The binder in these trials covers a patch of helices and loops on a bacterial gamma-glutamylcyclotransferase AIG2-like domain-containing protein. This surface mixes aromatic and aliphatic side chains with polar and charged ones, including several glutamates.

Target sequence: MQRLFVYGSLGPGRPNEHLMQKIGGQWQAASLRGRLLEKGWGAGMGFPGLAIDADGEEIHGHVFVSDRLAEHWPALDEFEGSEYRRVATRVTLADGAQVDAYVYALRD

The binder is a nanobody (VHH), with variable loops called CDR1, CDR2 and CDR3.

Starting sequence: EVQLVESGGGLVQAGGSLRLSCVASGITSGLDRAAWYRQPPGNERDWVATIVRSFELEADSVKGRFTVSRDNAKNTLYLQMNSLEPEDTATYYCWDMKRMIWGQGTLVTVSS

Predicted starting complex, target first:
Amino acid sequence: MQRLFVYGSLGPGRPNEHLMQKIGGQWQAASLRGRLLEKGWGAGMGFPGLAIDADGEEIHGHVFVSDRLAEHWPALDEFEGSEYRRVATRVTLADGAQVDAYVYALRD
Amino acid sequence: EVQLVESGGGLVQAGGSLRLSCVASGITSGLDRAAWYRQPPGNERDWVATIVRSFELEADSVKGRFTVSRDNAKNTLYLQMNSLEPEDTATYYCWDMKRMIWGQGTLVTVSS
Repeated sequence: MQRLFVYGSLGPGRPNEHLMQKIGGQWQAASLRGRLLEKGWGAGMGFPGLAIDADGEEIHGHVFVSDRLAEHWPALDEFEGSEYRRVATRVTLADGAQVDAYVYALRD
Repeated sequence: EVQLVESGGGLVQAGGSLRLSCVASGITSGLDRAAWYRQPPGNERDWVATIVRSFELEADSVKGRFTVSRDNAKNTLYLQMNSLEPEDTATYYCWDMKRMIWGQGTLVTVSS
């Protein structure tokens, strides 16, 4: 899977975007359903963590698309740390199309 | 309170080398997600290099010349800068990616 949904500090224009810039890829606006909680290491700095929830609110973010993600998953997993886990989900693009993507969501 | 203090900047001739240090204080969990940025005079801050636990990444403009490293026992981040060029002149900043804090900066001037 060559897609990562980003809703926090790695996103376009956000403080840690340089990590994604080094991987190299393209951004597409997207959303998924869930809840943003004041949990995770970034919450106190305005980057709450995600709990995926089909009955939740619409969470706007971006999908990062890159053939190079496969070689960088270990680095991204280490960056996010043990409070998050990488899970597969479906996200909605700006044109309404649904695609598969990974997302870092709060570990239960 | 977490604070980052950079050192090692100064005046150096083109082709020379410098080693920058960034010492973190007030940290209990280490400096394991950190980066170097630089701000050339009159310009915005540019990303230079990042270290995330087991991985090091460098911007293409410095690849092969700059090396980021870390000593976890000392909570210190390093930037080894070799083959310096006048275009490398900037204030160099340490960035803690997890806590989203900047150091005060250290000035590097490369003369021809």

All structures and binding effects here are computed predictions, with no experimental measurements behind them. Residues are numbered sequentially along each chain, without an antibody scheme. Each trial mutates the best nanobody so far, called the reference, and is compared with it.

## Trial 1: L57F+K98R

What does L57F+K98R, spanning CDR2 and CDR3, do to the starting design? The modelled interface improves greatly, and this becomes the reference. The starting nanobody cannot be placed reliably on the target. Now its F57 lies against target L19, K22, H72 and A75, while its R98 rests on target W41 and forms a salt bridge with E83. Both suit their surroundings chemically, but this trial cannot divide the credit.

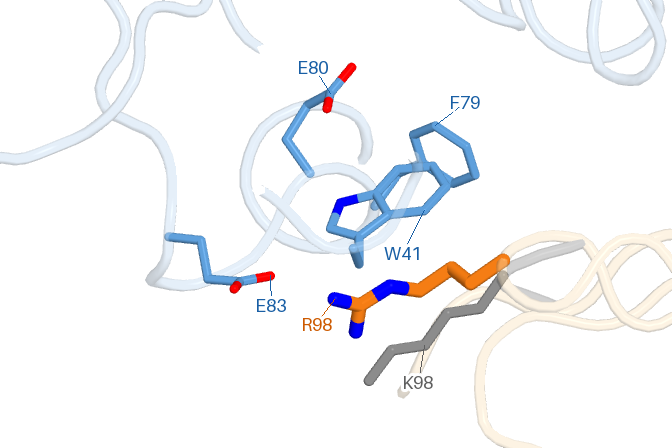
K98R, with the old side chain in gray, the new one in orange, and target W41, F79, E80 and E83 in blue. Dashes in these pictures mark polar contacts in a single prediction; the text counts only contacts that most of the models share.

## Trial 2: F55Y

How does F55Y, which adds a hydroxyl to a CDR2 ring, fare? It ranks far higher and is kept. Both rings contact target P74, A75 and E78, and elsewhere binder M100 gains contact with target P15. A more polar ring may suit this spot, though the contacts do not explain so large a gain.

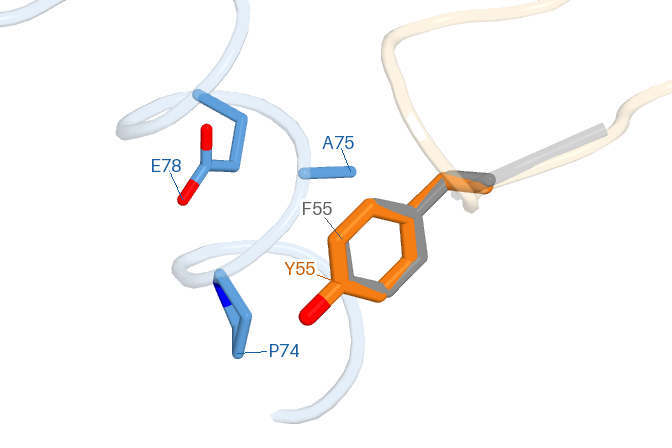
F55Y beside target P74, A75 and E78.

## Trial 3: Y55F+R98D

What follows from Y55F+R98D? The design is a far poorer predicted binder and is dropped. It has no reliable placement. Y55F undoes the previous gain, and R98D puts a negative charge where arginine pairs with target E83. Repulsion is plausible, but the aspartate's own effect is not isolated.

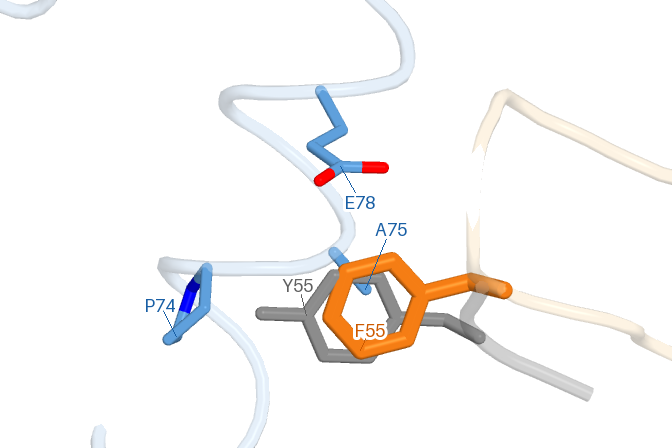
Y55F with target P74, A75 and E78.

## Trial 4: T50K

How does CDR2 respond to T50K? The modelled interface deteriorates sharply, so T50 stays. This threonine hydrogen-bonds to target H18, whereas the lysine variant has no dependable binding position. A long, charged side chain probably fits badly where a small hydroxyl group meets the target.

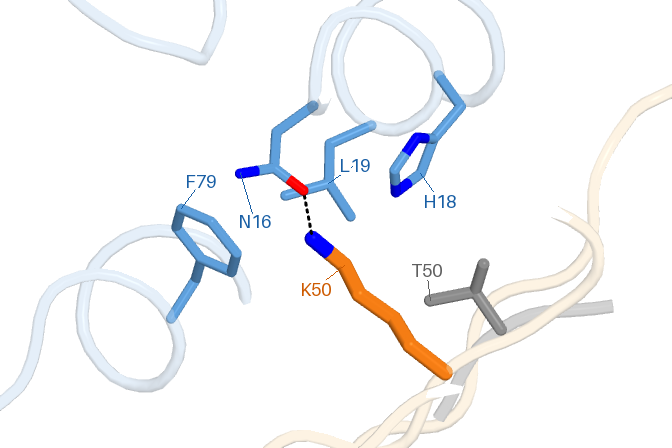
T50K among target N16, H18, L19 and F79.

## Trial 5: M97Y+M100I

What happens when M97Y+M100I replaces the methionines of CDR3? The pair is computed to be highly unfavorable and is discarded. In the reference, M97 makes a backbone hydrogen bond to target N16 and contacts N16, H18 and F79, while binder M100 lies against target P15, M45 and F47. The variant's placement is uncertain. Flexible methionines may fit better than a ring or a branched chain, but either mutation could be responsible.

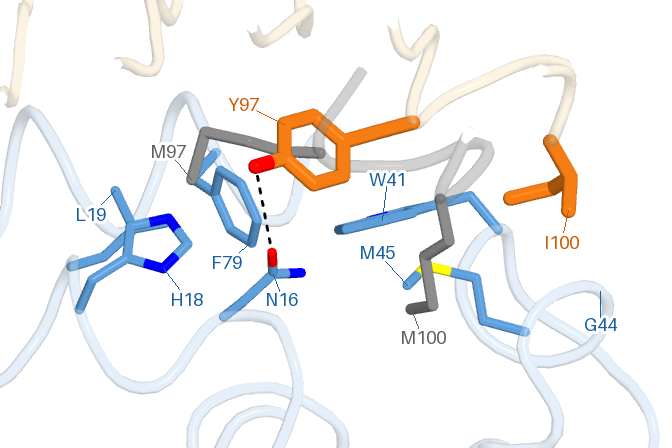
M97Y+M100I with target residues including N16, H18, M45 and F79.

## Trial 6: R98M

Does R98M, which removes a CDR3 charge, change the ranking? The design ranks about the same, and the reference stands. Methionine keeps arginine's contact with target W41 but gives up the salt bridge to E83. This suggests that a long side chain against the tryptophan can serve without the charge pair.

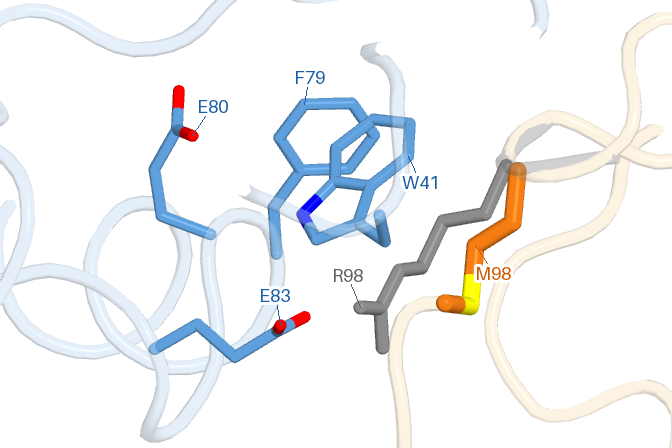
R98M near target W41, F79, E80 and E83.

## Trial 7: E58Y+W95M

Where does E58Y+W95M, in CDR2 and CDR3, rank? Far lower, so neither mutation is kept. In the reference, E58 has a backbone hydrogen bond with target K22, and binder W95 covers target P15 and hydrogen-bonds to N16. The variant yields no trustworthy complex. Losing the tryptophan is a plausible cause, though the two effects cannot be separated here.

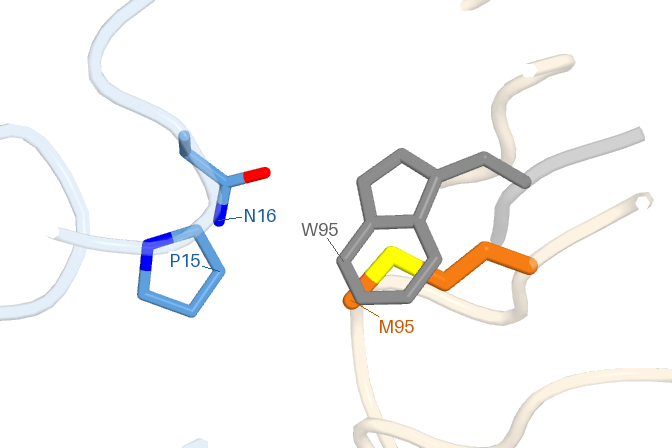
W95M beside target P15 and N16.

## Trial 8: F57L

What does F57L, a return to the starting residue, do? It is predicted to weaken binding greatly, and F57 stays. Phenylalanine reaches target L19, K22, H72 and A75, whereas leucine retains only K22. The broader ring appears to span these helical residues in a way that leucine cannot, which supports a role for L57F in the first trial's gain.

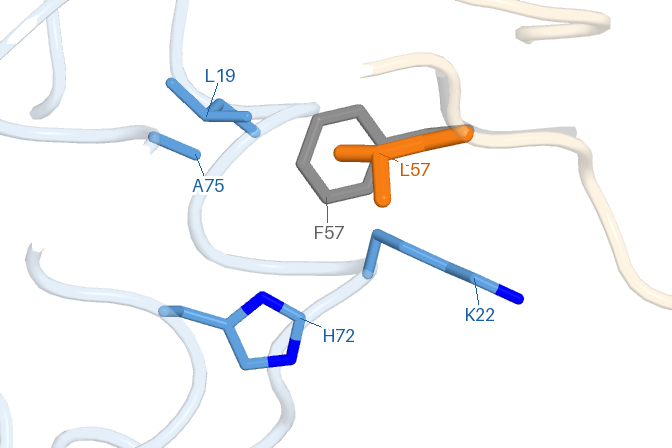
F57L among target L19, K22, H72 and A75.

## Trial 9: R99F

How does R99F, trading a charge for a ring in CDR3, compare? Predicted binding is essentially unchanged, and R99 remains. Either side chain only grazes target M45, which may explain the tolerance. Elsewhere, binder M97 and M100 gain contacts with target L19 and S9 respectively, while binder R33 loses its hydrogen bond to the backbone of target E78.

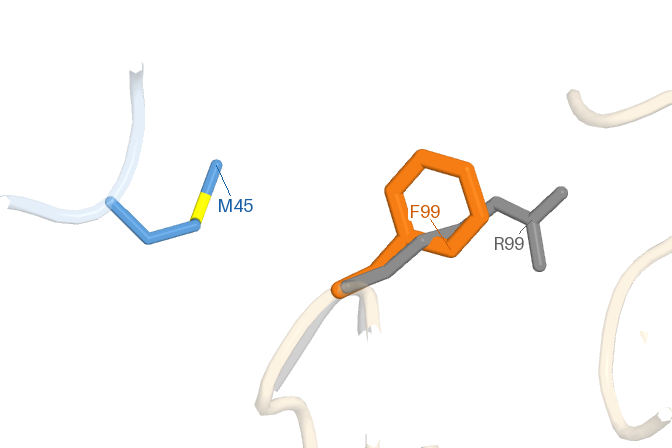
R99F next to target M45.

## Trial 10: V52L+R98S

What comes of V52L+R98S, in CDR2 and CDR3? The modelled interface deteriorates markedly, and the reference holds. Valine contacts target E78 and F79, whereas leucine meets A75 and F79. Serine still touches target W41 but lacks the salt bridge to E83.

Other contacts shift too. Binder R33 moves a hydrogen bond from the backbone of target E78 to that of E80 and gains contact with W41. Binder R53 trades its salt bridge with target E78 for a backbone hydrogen bond, and binder F57 loses target H72. Either mutation could contribute.

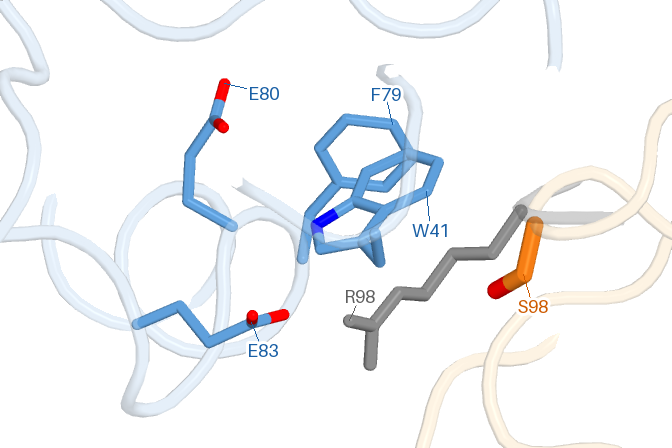
R98S with target W41, F79, E80 and E83.

## Trial 11: V52I

What is the effect of V52I, which adds one carbon in CDR2? The design is a better predicted binder and becomes the reference. Isoleucine keeps valine's contacts with target E78 and F79 and also reaches L19. It branches next to the backbone as valine does, so it probably preserves the fit while extending the hydrophobic contact.

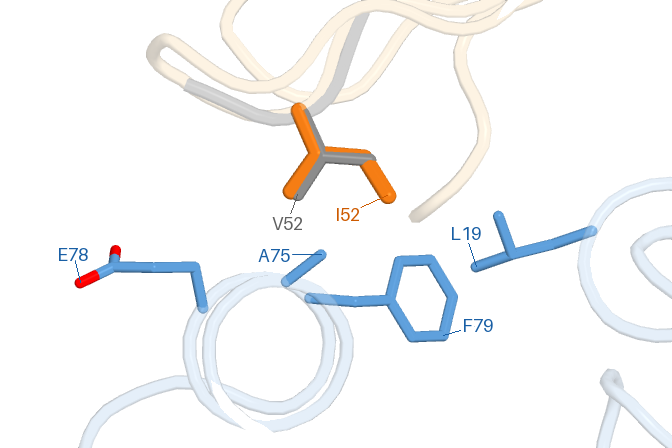
V52I among target L19, A75, E78 and F79.

## Trial 12: R53K

Does R53K, swapping one positive CDR2 residue for another, make a difference? It is computed to be roughly neutral and is not adopted. Lysine still lies against target E78 but lacks arginine's salt bridge to it, and binder M100 gains contact with target W41. That salt bridge seems to contribute little.

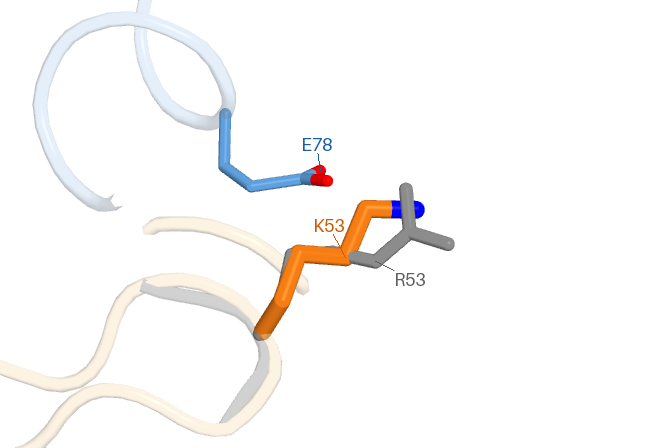
R53K beside target E78.

## Trial 13: I52L

How does I52L, which moves a branch without adding atoms, fare? It ranks far lower, so I52 stays. Leucine keeps target F79 but exchanges L19 and E78 for A75. Binder R53 loses its salt bridge to target E78, and binder R53 and S54 form new hydrogen bonds to that glutamate. With valine and isoleucine both preferred to leucine, branching near the backbone seems to matter here.

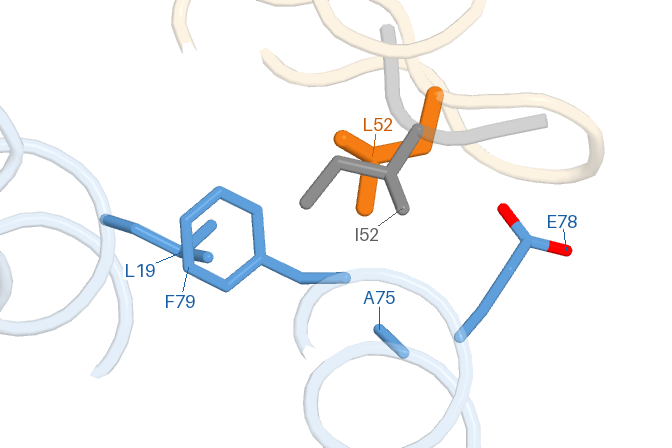
I52L with target L19, A75, E78 and F79.

## Trial 14: W95Q

What does W95Q do in CDR3? It is predicted to weaken binding severely and is set aside. Tryptophan lies over target P15 and hydrogen-bonds to N16, but with glutamine the nanobody finds no reliable position. Glutamine can also donate hydrogen bonds, so the missing feature is probably the ring's broad surface or its geometry.

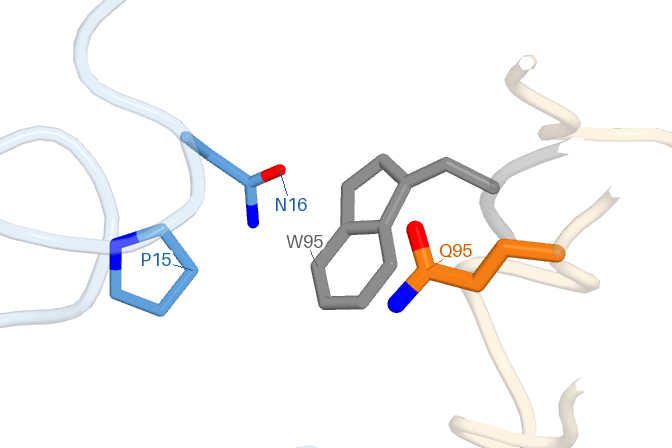
W95Q near target P15 and N16.

## Trial 15: F57W

How does the larger CDR2 ring of F57W compare? It makes a poorer predicted binder, and F57 remains. Tryptophan keeps contact with target L19, K22 and A75 but loses H72. The drop is smaller than with leucine, suggesting that this site favors an aromatic ring and fits phenylalanine more closely.

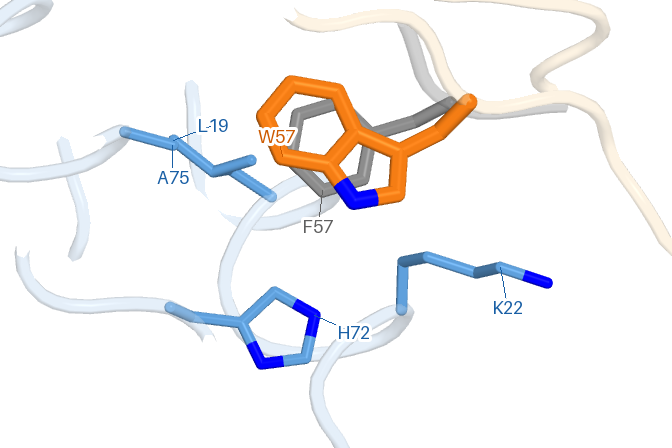
F57W among target L19, K22, H72 and A75.

## Trial 16: R98N

What happens with R98N in CDR3? The mutation is computed to be strongly unfavorable, and R98 stays. Asparagine touches target W41 and loses the salt bridge to E83, just as the tolerated methionine does, so the contacts alone do not explain the result. A short, polar side chain may cover the tryptophan less well than a long one.

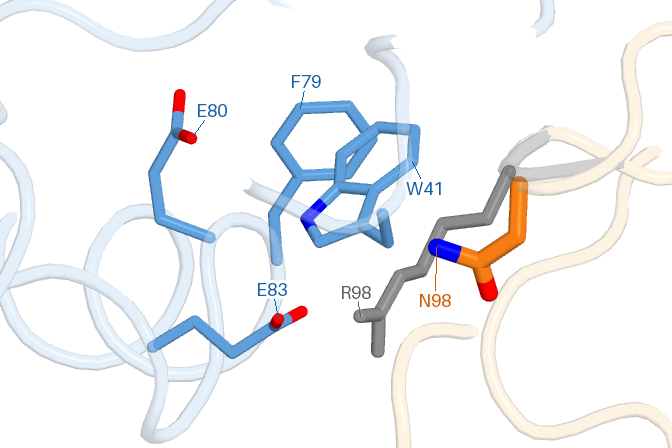
R98N near target W41, F79, E80 and E83.

## Trial 17: Y55H

Where does Y55H, with its smaller CDR2 ring, rank? About level with the reference, which keeps Y55. Histidine contacts target P74, A75 and E78 as tyrosine does. Both carry polar groups that the disfavored phenylalanine lacks, which suggests a preference for a polar aromatic residue.

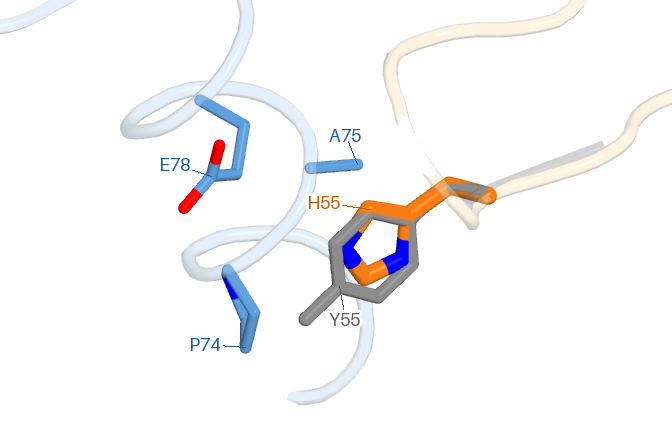
Y55H beside target P74, A75 and E78.

## Trial 18: R53G

What if R53G removes a CDR2 side chain altogether? Predicted binding holds about steady, and the reference is unchanged. Arginine rests against target E78 and forms a salt bridge with it, whereas glycine only brushes it. Together with R53K, this suggests that the interface depends little on this side chain.

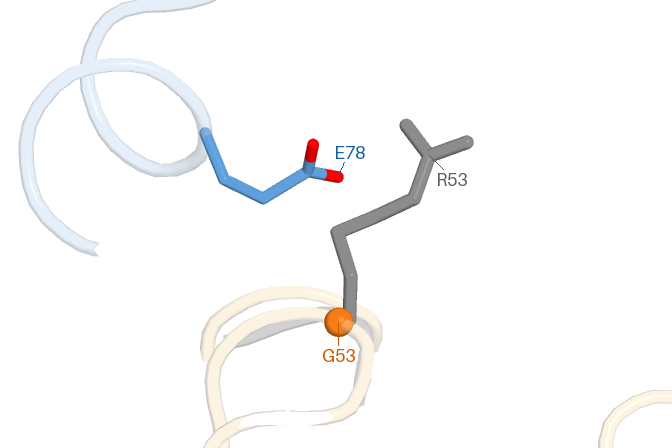
R53G next to target E78.

## The final design and what the target favors

The best design overall comes from trial 11 and carries V52I+F55Y+L57F+K98R. It ranks far higher than the start, and its interface is predicted with confidence.

Final sequence: EVQLVESGGGLVQAGGSLRLSCVASGITSGLDRAAWYRQPPGNERDWVATIIRSYEFEADSVKGRFTVSRDNAKNTLYLQMNSLEPEDTATYYCWDMRRMIWGQGTLVTVSS

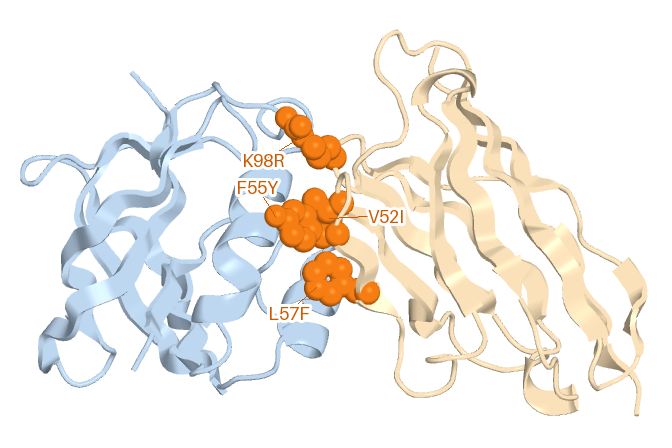
The final complex, with the target in pale blue, the binder in pale orange, and the side chains of V52I+F55Y+L57F+K98R as orange spheres.

Against the target's helices, the predictions favor a closely fitted CDR2. Binder position 57 does best with phenylalanine, spanning target L19, K22, H72 and A75. Position 52 favors isoleucine, then valine, against target E78 and F79, and position 55 favors a polar ring, tyrosine or histidine. The small, polar T50 suits target H18.

Toward the target's loops, the predictions favor large or long CDR3 side chains: binder W95 over target P15 and N16, and arginine or methionine at position 98 against target W41. Binder M97 and M100 are worth retaining, though they are only tested together. Binder R33, Y37, W47, E58 and D60 also contact the target, but none is mutated alone.

The substitutions to avoid, by these predictions, are leucine at binder position 52 or 57, lysine at 50, phenylalanine at 55, glutamine at 95, short polar residues at 98 and, less severely, tryptophan at 57. Positions 53 and 99 tolerate the changes tried, and the salt bridges to target E78 and E83 can each be lost without a clear predicted cost. On this surface, the models appear to reward side-chain shape and close packing more than those charge pairs.